# Refining a minibinder against the RNA polymerase subunit RPABC3

A glycine lies at the heart of this binding site, in a β-strand whose backbone is open to pairing and whose surroundings are rich in aromatic side chains. It belongs to the target, RPABC3 from Stramenopiles, a subunit shared by RNA polymerases I, II and III. All structures and binding outcomes described here are computed, and none has been measured.

The target sequence is: MATELFEDIFEVRQLNPDGKKFDKVTRVVCKGVSYELELTLDVNSEVYRLRQNEKFTLALVSTLDLEGKPDDGTFNQSGKPTLLDRYDYGMYGKVFQYDHEGGNMVAIYASFGGLLMCLRGEQRHLHMIHNDTRIYCLLRKQ

The starting 63-residue binder is: RWFFVPGIPLDLADELDEAPQDGGLVVRVEEPITLRTRLDDVDYEVELRPDGTATVRELPPRQ

Folding the sequences together gives this model.
């Protein structure tokens, strides 16, 4: 399994689109900068704040190890550099649904401890992401 | 320093239906922060500090 599954820059188009707010979770609706992608993502807004029109990099990876060792499910990091050193915020979870929406379009859904992601776009940009796999979602500001 | 904080944010704990609930945050903190999470039906308050230490306190059941 490849280490890097997806990467693009997104621009925040809307915060909390339904008007419904959680105290400490913000839902952002974003558009891809490099590709024509749509992203809806929940973030823990106590830890990581995104603002309207802000650009950020999103990466989906299968391991945090800089040499690509498969993730073994343990987080004993004794100061060893990891991929997180290149990012500001991360979440760990599972891709739980992969929908084909007609033509070349797909929608991918993941949950990171209950924080949801929907990533929608052409399959050619999203083909490395597989249903029922565990992934990290890593963010850094542009 | 970064931390893994498993579980469901308490804000969301009553709203989840069919999405998988396992996983969590993998975060680096630059100032002390406090997070509240539900893991295996137990609520926790977790304080994370930039020096890499953490305090975990079990909260009273429900509500």
């Amino acid at each position: 399994m490849a280490t890097e599954l997806f990467e693009d820059i997104f621009e925040v188009r809307q915060l909390n689109p339904d008007g419904k707010k959680f105290d400490k979770v913000t839902r952002v609706v974003c558009k891809g900068v490099s590709y024509e992608l749509e992203l809806t993502l929940d973030v823990n807004s106590e830890v990581y704040r995104l603002r309207q029109n802000e650009k950020f990099t999103l990466a989906l990876v299968s391991t945090l190890d800089l040499e690509g060792k498969p993730d073994d499910g343990t987080f004993n990091q004794s100061g060893k550099p990891t991929l997180l050193d290149r990012y500001d915020y991360g979440m760990y979870g599972k891709v739980f649904q992969y929908d084909h929406e007609g033509g070349n379009m797909v929608a991918i859904y993941a949950s990171f401890g209950g924080l949801l992601m929907c990533l929608r776009g052409e399959q050619r940009h999203l083909h490395m992401i597989h249903n029922d796999t565990r992934i990290y979602c890593l963010l850094r500001k542009q | 320093r970064w931390f893994f904080v498993p579980g469901i944010p308490l804000d969301l704990a009553d709203e989840l239906d069919e999405a998988p609930q396992d996983g969590g945050l993998v975060v680096r903190v630059e100032e002390p922060i406090t997070l509240r999470t539900r893991l295996d039906d137990v609520d926790y308050e977790v304080e994370l500090r930039p020096d890499g230490t953490a305090t975990v306190r079990e909260l009273p059941p429900r509500q």

The glycine is target G90. The binder's second strand runs alongside it, with V26 and G24 forming backbone hydrogen bonds to target G90 and Y92, respectively, while the binder's first helix rests against target F22. Each trial mutates the best design so far, called the template.

## Trial 1: L35H

Binder L35, in the third strand, lies against target E46 and V47. With L35H, the variant is predicted to match the template, which stays. The histidine hydrogen-bonds to target N44, perhaps offsetting the lost packing.

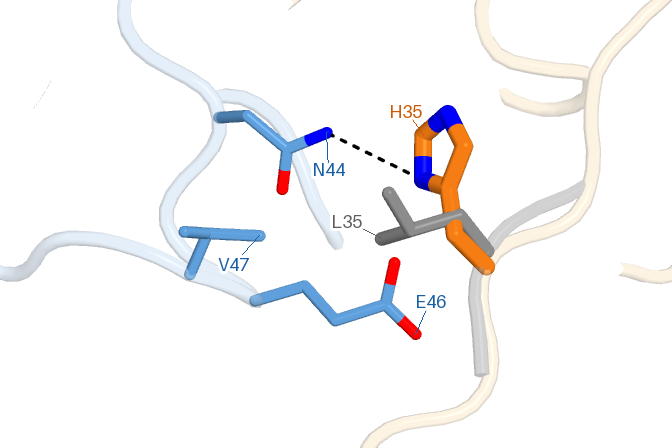
L35H beside target N44, E46 and V47, with the old side chain gray, the new one orange and target residues blue. Only one of the repeated predictions is pictured each time, with dashes for its possible hydrogen bonds; the text follows the consensus of the predictions, so the two can differ.

## Trial 2: W2A, V26Q and R28K

Binder W2 and V26 both touch target F75 and L84, V26 also meets G90 and Y136, and binder R28 forms a salt bridge with target D88. The predicted outcome of mutating all three is a steep decline in binding. The variant has no reliable bound position. Stripping hydrophobic contact is a plausible cause, but no single mutation can be blamed.

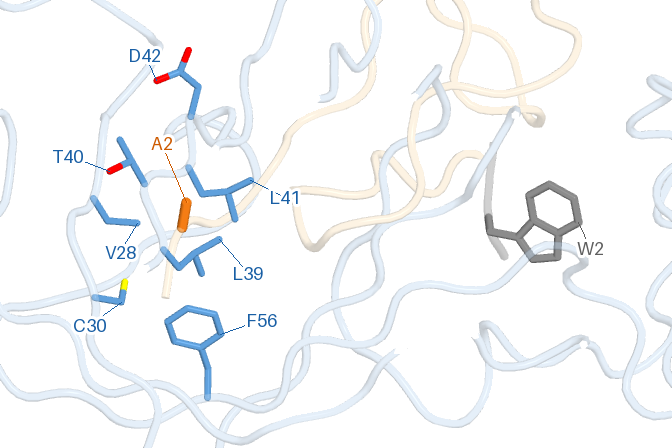
W2A, with the variant overlaid on the template's pose and target residues including V28, L39 and F56 drawn.

## Trial 3: E15Q

Binder E15, in the first helix, leans on target F22. The computed verdict on E15Q is unchanged binding, so E15 remains. Glutamine keeps the contact, suggesting that it does not depend on charge.

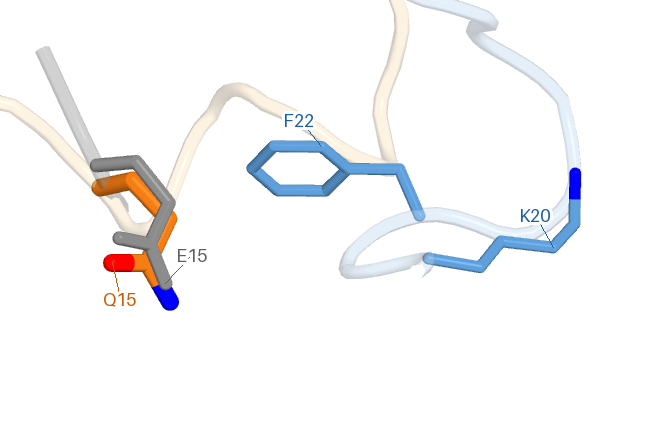
E15Q near target K20 and F22.

## Trial 4: E15W, G23W and L35E

Binder E15 meets target F22, loop residue G23 grazes target Y92, G93 and G113, and L35 rests on target E46 and V47. Together, the mutations are predicted to reduce binding sharply. No dependable complex emerges. Tryptophan may not fit at position 23, or glutamate may repel target E46, but these effects are not separated.

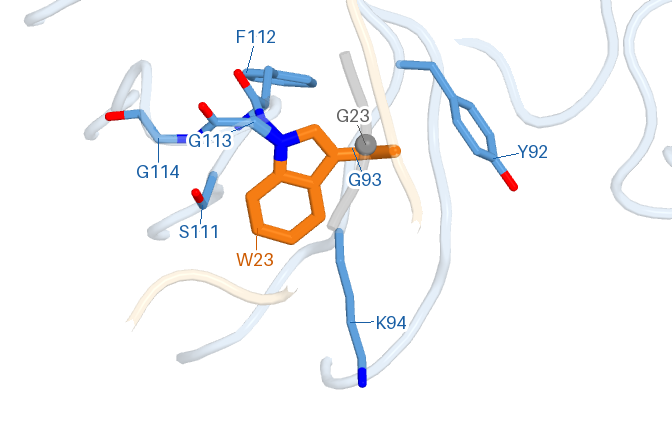
G23W among target residues Y92 to K94 and S111 to G114.

## Trial 5: R28D

Binder R28, in a loop, pairs with target D88 and hydrogen-bonds to the backbone of Y87. If R28D reverses its charge, the variant is expected to equal the template, which is retained. Aspartate makes no lasting target contact, so the arginine's interactions appear dispensable.

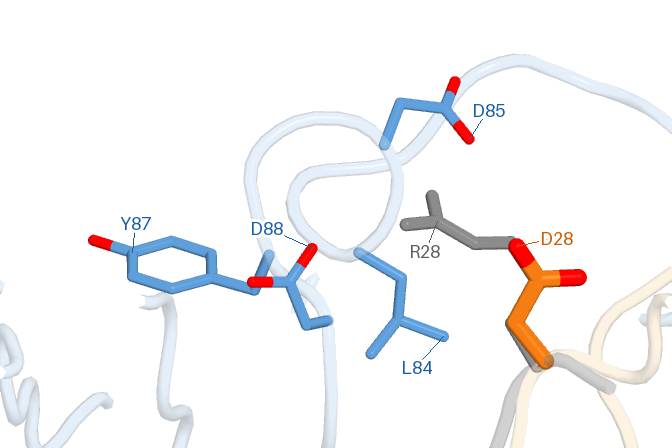
R28D near target L84, D85, Y87 and D88.

## Trial 6: F4W, E15K and L25P

Binder F4, in the first strand, contacts target F75 and Y92; E15 contacts target F22; and L25, in the pairing strand, contacts target N44, Y89 and M91. The modelled outcome is a large loss of binding, with no trustworthy pose. Proline lacks an amide hydrogen and tends to disrupt strands, making L25P a suspect, although either companion could contribute.

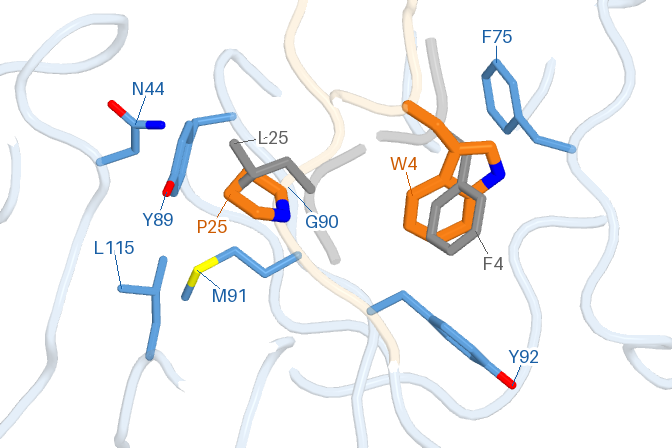
L25P and F4W with target N44, F75 and Y89 to Y92.

## Trial 7: G7I

Binder G7 sits in a loop that brushes target G113. The predicted verdict on G7I is reduced binding. Isoleucine makes the same faint contact, so the contacts do not explain the loss.

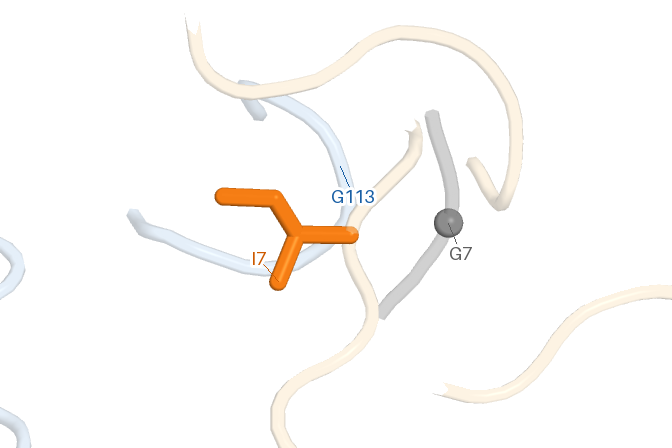
G7I beside target G113.

## Trial 8: V26I

Binder V26 nestles among target F75, L84, G90 and Y136. V26I is predicted to improve binding, and the variant becomes the template. Isoleucine keeps those partners and the backbone bond, and its extra carbon probably fills the hydrophobic hollow better. Elsewhere, binder W2 gains contact with target Y89, and binder P20 with target K94.

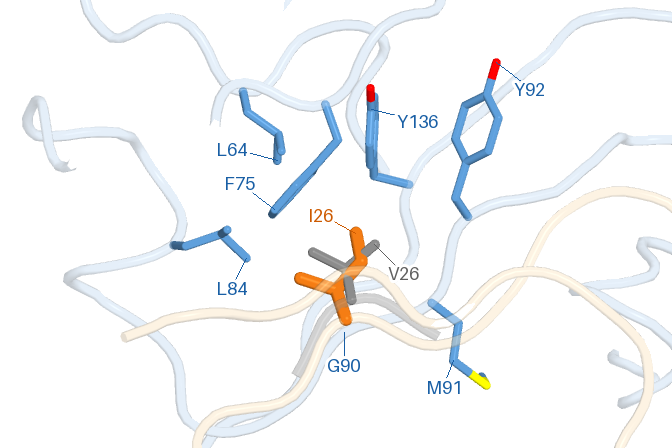
V26I amid target F75, L84, G90 and Y136.

## Trial 9: D11H

Binder D11, in the first helix, touches target F22 and K24 and hydrogen-bonds to the K24 backbone. If D11H is made, the template is predicted to remain the better binder. Histidine spreads across target F22 to V25 and bonds to the D23 backbone instead, while binder L12 loses target L115. An acidic group may suit this lysine-bearing loop better than a ring does.

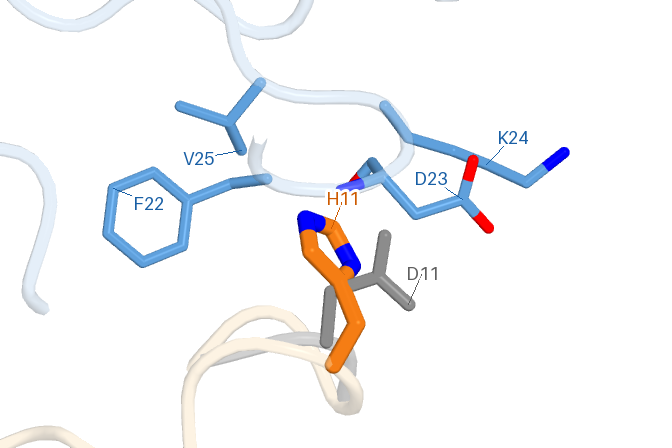
D11H against target F22, D23, K24 and V25.

## Trial 10: L16V, A19V and Q21L

In the loop after the binder's first helix, L16 contacts target G114, A19 contacts target F96, and Q21 skims target G113 and G114. The predicted outcome is improved binding, and all three mutations enter the template. V19 keeps F96 and adds target S111 and L116, whereas V16 has no persistent contact and L21 stays marginal. Packing at position 19 may contribute, but no variant isolates it.

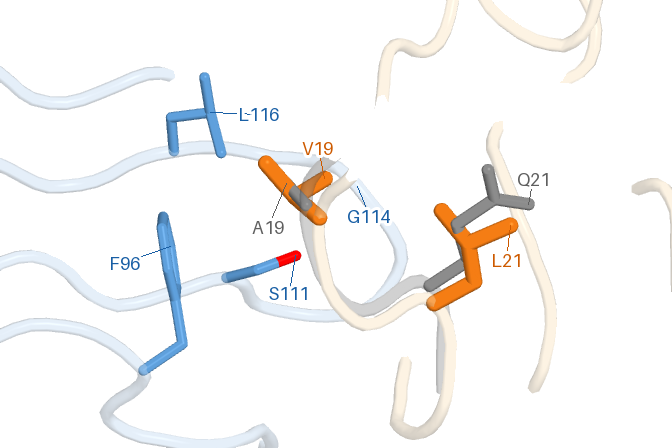
A19V and Q21L with target F96, S111, G114 and L116.

## Trial 11: D22Q

Binder loop residue D22 forms a salt bridge with target R134 and a backbone hydrogen bond with G113. The modelled verdict on D22Q is unchanged binding, and D22 stays. Glutamine preserves only the backbone bond, implying that the salt bridge adds little.

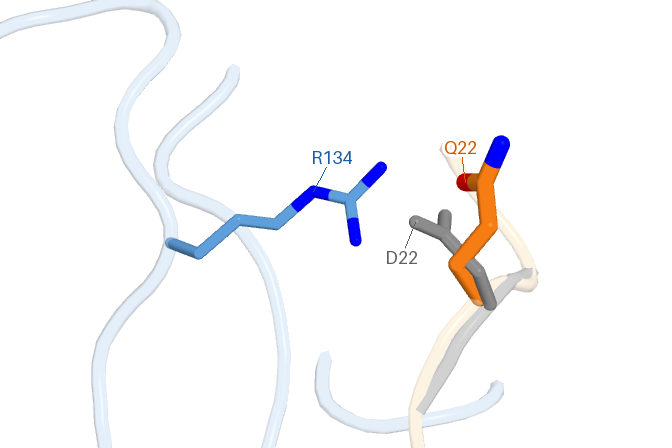
D22Q beside target R134.

## Trial 12: I8V

Binder I8, in a loop, only just reaches target G113. Shortening it to valine improves predicted binding, and I8V joins the template. The contact remains faint and offers no explanation for the gain.

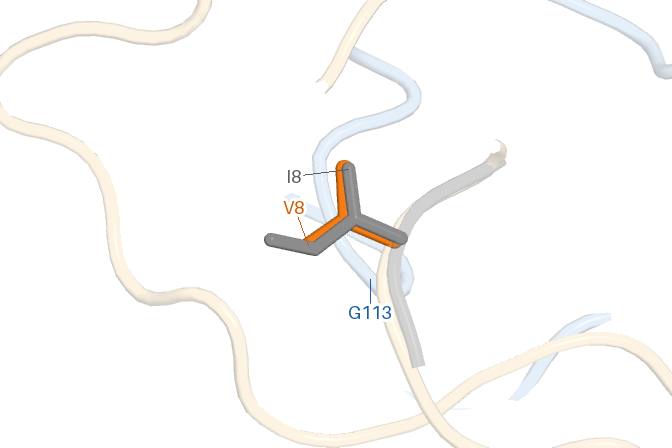
I8V beside target G113.

## Trial 13: I26F

Binder I26 occupies the hollow formed by target F75, L84, G90 and Y136. With I26F, the variant is expected to match the template, so isoleucine stays. The ring also reaches target L64 and M91, and binder W2 and R28 gain polar contacts, but binder V27 and I33 lose packing. These changes may cancel.

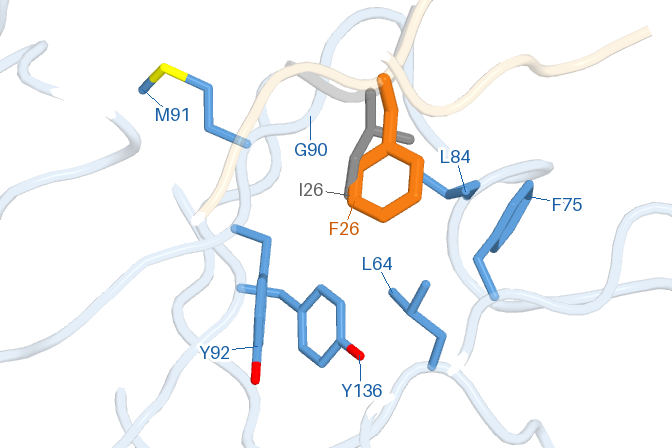
I26F amid target L64, F75, L84, M91 and Y136.

## Trial 14: F3R, L12M and I26L

Binder F3, in the first strand, grazes target F75; helical L12 contacts target F22, V25 and G114; and I26 fills the hollow. The computed outcome is no appreciable change in binding, and the template stands. R3 hydrogen-bonds to target Q77, M12 trades target V25 for L115, and L26 adds target M91. Leucine seems acceptable in the hollow, although opposing effects could be hidden.

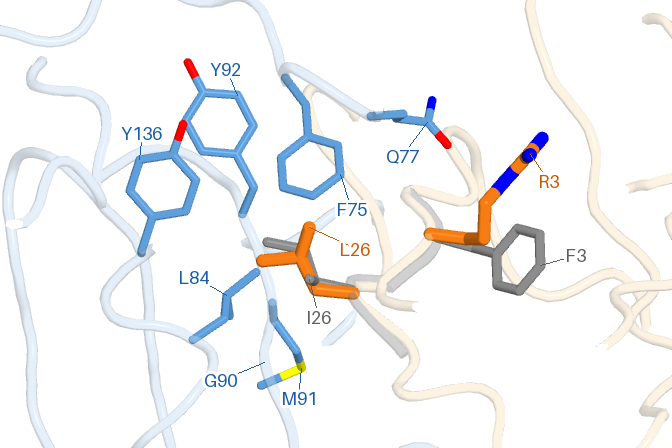
I26L and F3R with target F75, Q77, L84, M91 and Y136.

## Trial 15: F3Y

Binder F3, in glancing contact with target F75, now acquires a hydroxyl group. The predicted verdict on F3Y is unchanged binding, so F3 is kept. Tyrosine is equally peripheral, and the few contact shifts elsewhere apparently matter little overall.

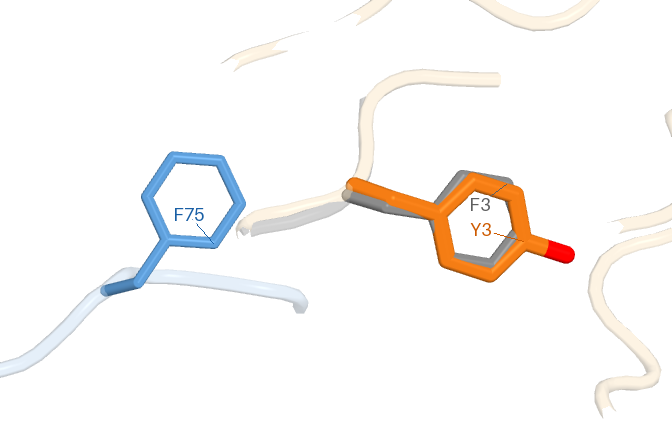
F3Y beside target F75.

## Trial 16: I26T

Threonine replaces binder I26 among target F75, L84, G90 and Y136. Relative to the template, this reduces predicted binding. Threonine adds a hydrogen bond to the G90 backbone but loses Y136, and binder V27 loses target Y89. The extra bond probably cannot repay the missing hydrophobic packing.

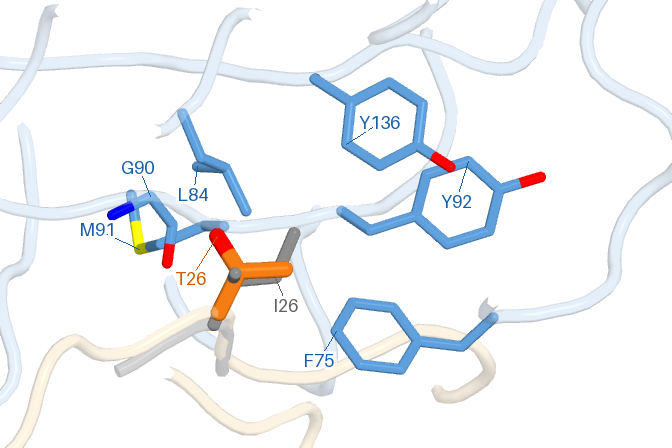
I26T amid target F75, L84, G90 and Y136.

## Trial 17: G7L

Binder G7 lightly touches target G113. If G7L is made, the template is predicted to be by far the better binder. Leucine still only brushes G113, while binder V27 and I33 lose contacts and L12 gains one. Since isoleucine also fares poorly here, the loop may need glycine's small size or backbone freedom.

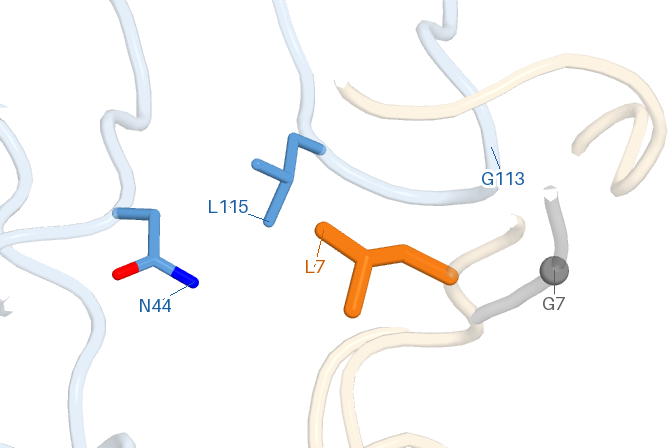
G7L with target N44, G113 and L115.

## Trial 18: G23A

Binder G23, just before the pairing strand, skims target Y92, G93 and G113. The predicted outcome of adding a methyl group is a severe decline in binding. Alanine's own contacts are similar, but despite gains elsewhere, binder V19 loses target F96 and L116, and P20 also loses F96. The methyl group may displace the preceding loop, consistent with the poor result of the variant containing G23W.

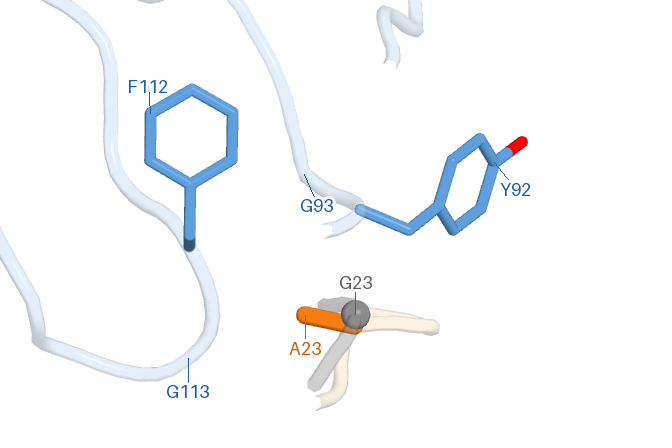
G23A among target Y92, G93, F112 and G113.

## Trial 19: D11E

Binder D11 rests on target F22 and K24 and hydrogen-bonds to the backbone of D23 and K24. The computed verdict on D11E is unchanged binding, leaving the template as it is. Glutamate keeps these interactions, though it approaches the like charge of target D23. Either acid appears to serve.

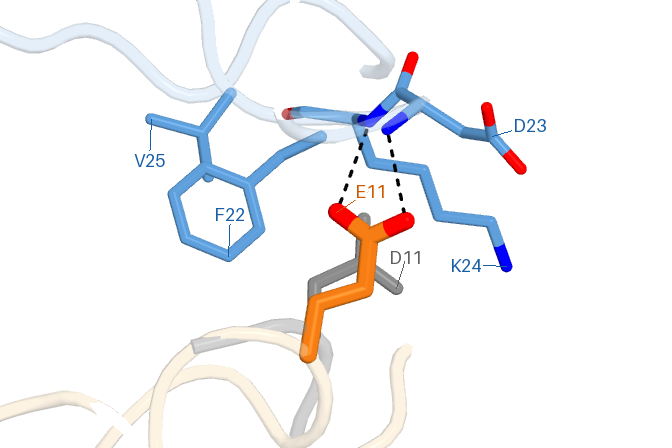
D11E against target F22, D23, K24 and V25.

## The final design and what the target wants

The best design carries I8V, L16V, A19V, Q21L and V26I. It is predicted to bind far better than the starting design, with a confidently modelled interface.

Its sequence is: RWFFVPGVPLDLADEVDEVPLDGGLIVRVEEPITLRTRLDDVDYEVELRPDGTATVRELPPRQ

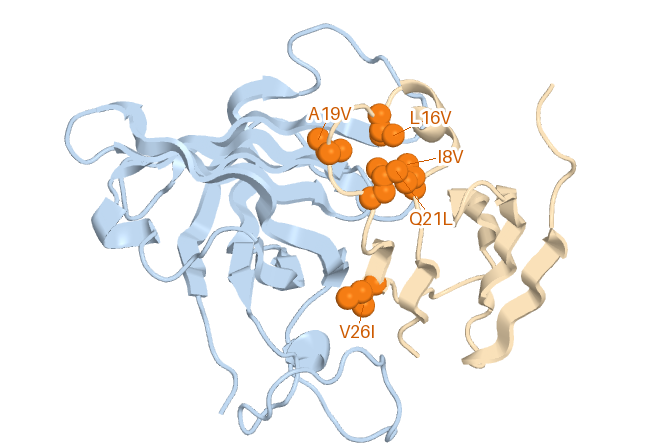
The final complex, with the target pale blue, the binder pale orange and side chains that differ from the start as orange spheres.

The predictions favor a binder strand paired with target G90 and Y92, carrying a sizeable hydrophobic side chain at position 26. Isoleucine surpasses valine there, and phenylalanine does about as well as isoleucine. Binder W2, F4, L25 and V27 supply the surrounding packing. An acidic residue at position 11 suits the target's F22 to K24 loop, and the favored combination of V16, V19 and L21 places V19 against target F96, S111 and L116. Valine is preferred to isoleucine at position 8, for reasons that are unclear.

The predictions argue against a polar side chain at position 26 and, less certainly, proline in the pairing strand. The salt bridges from binder positions 22 and 28 each appear optional. The glycines at positions 7 and 23, however, are best preserved, even though they scarcely touch the target.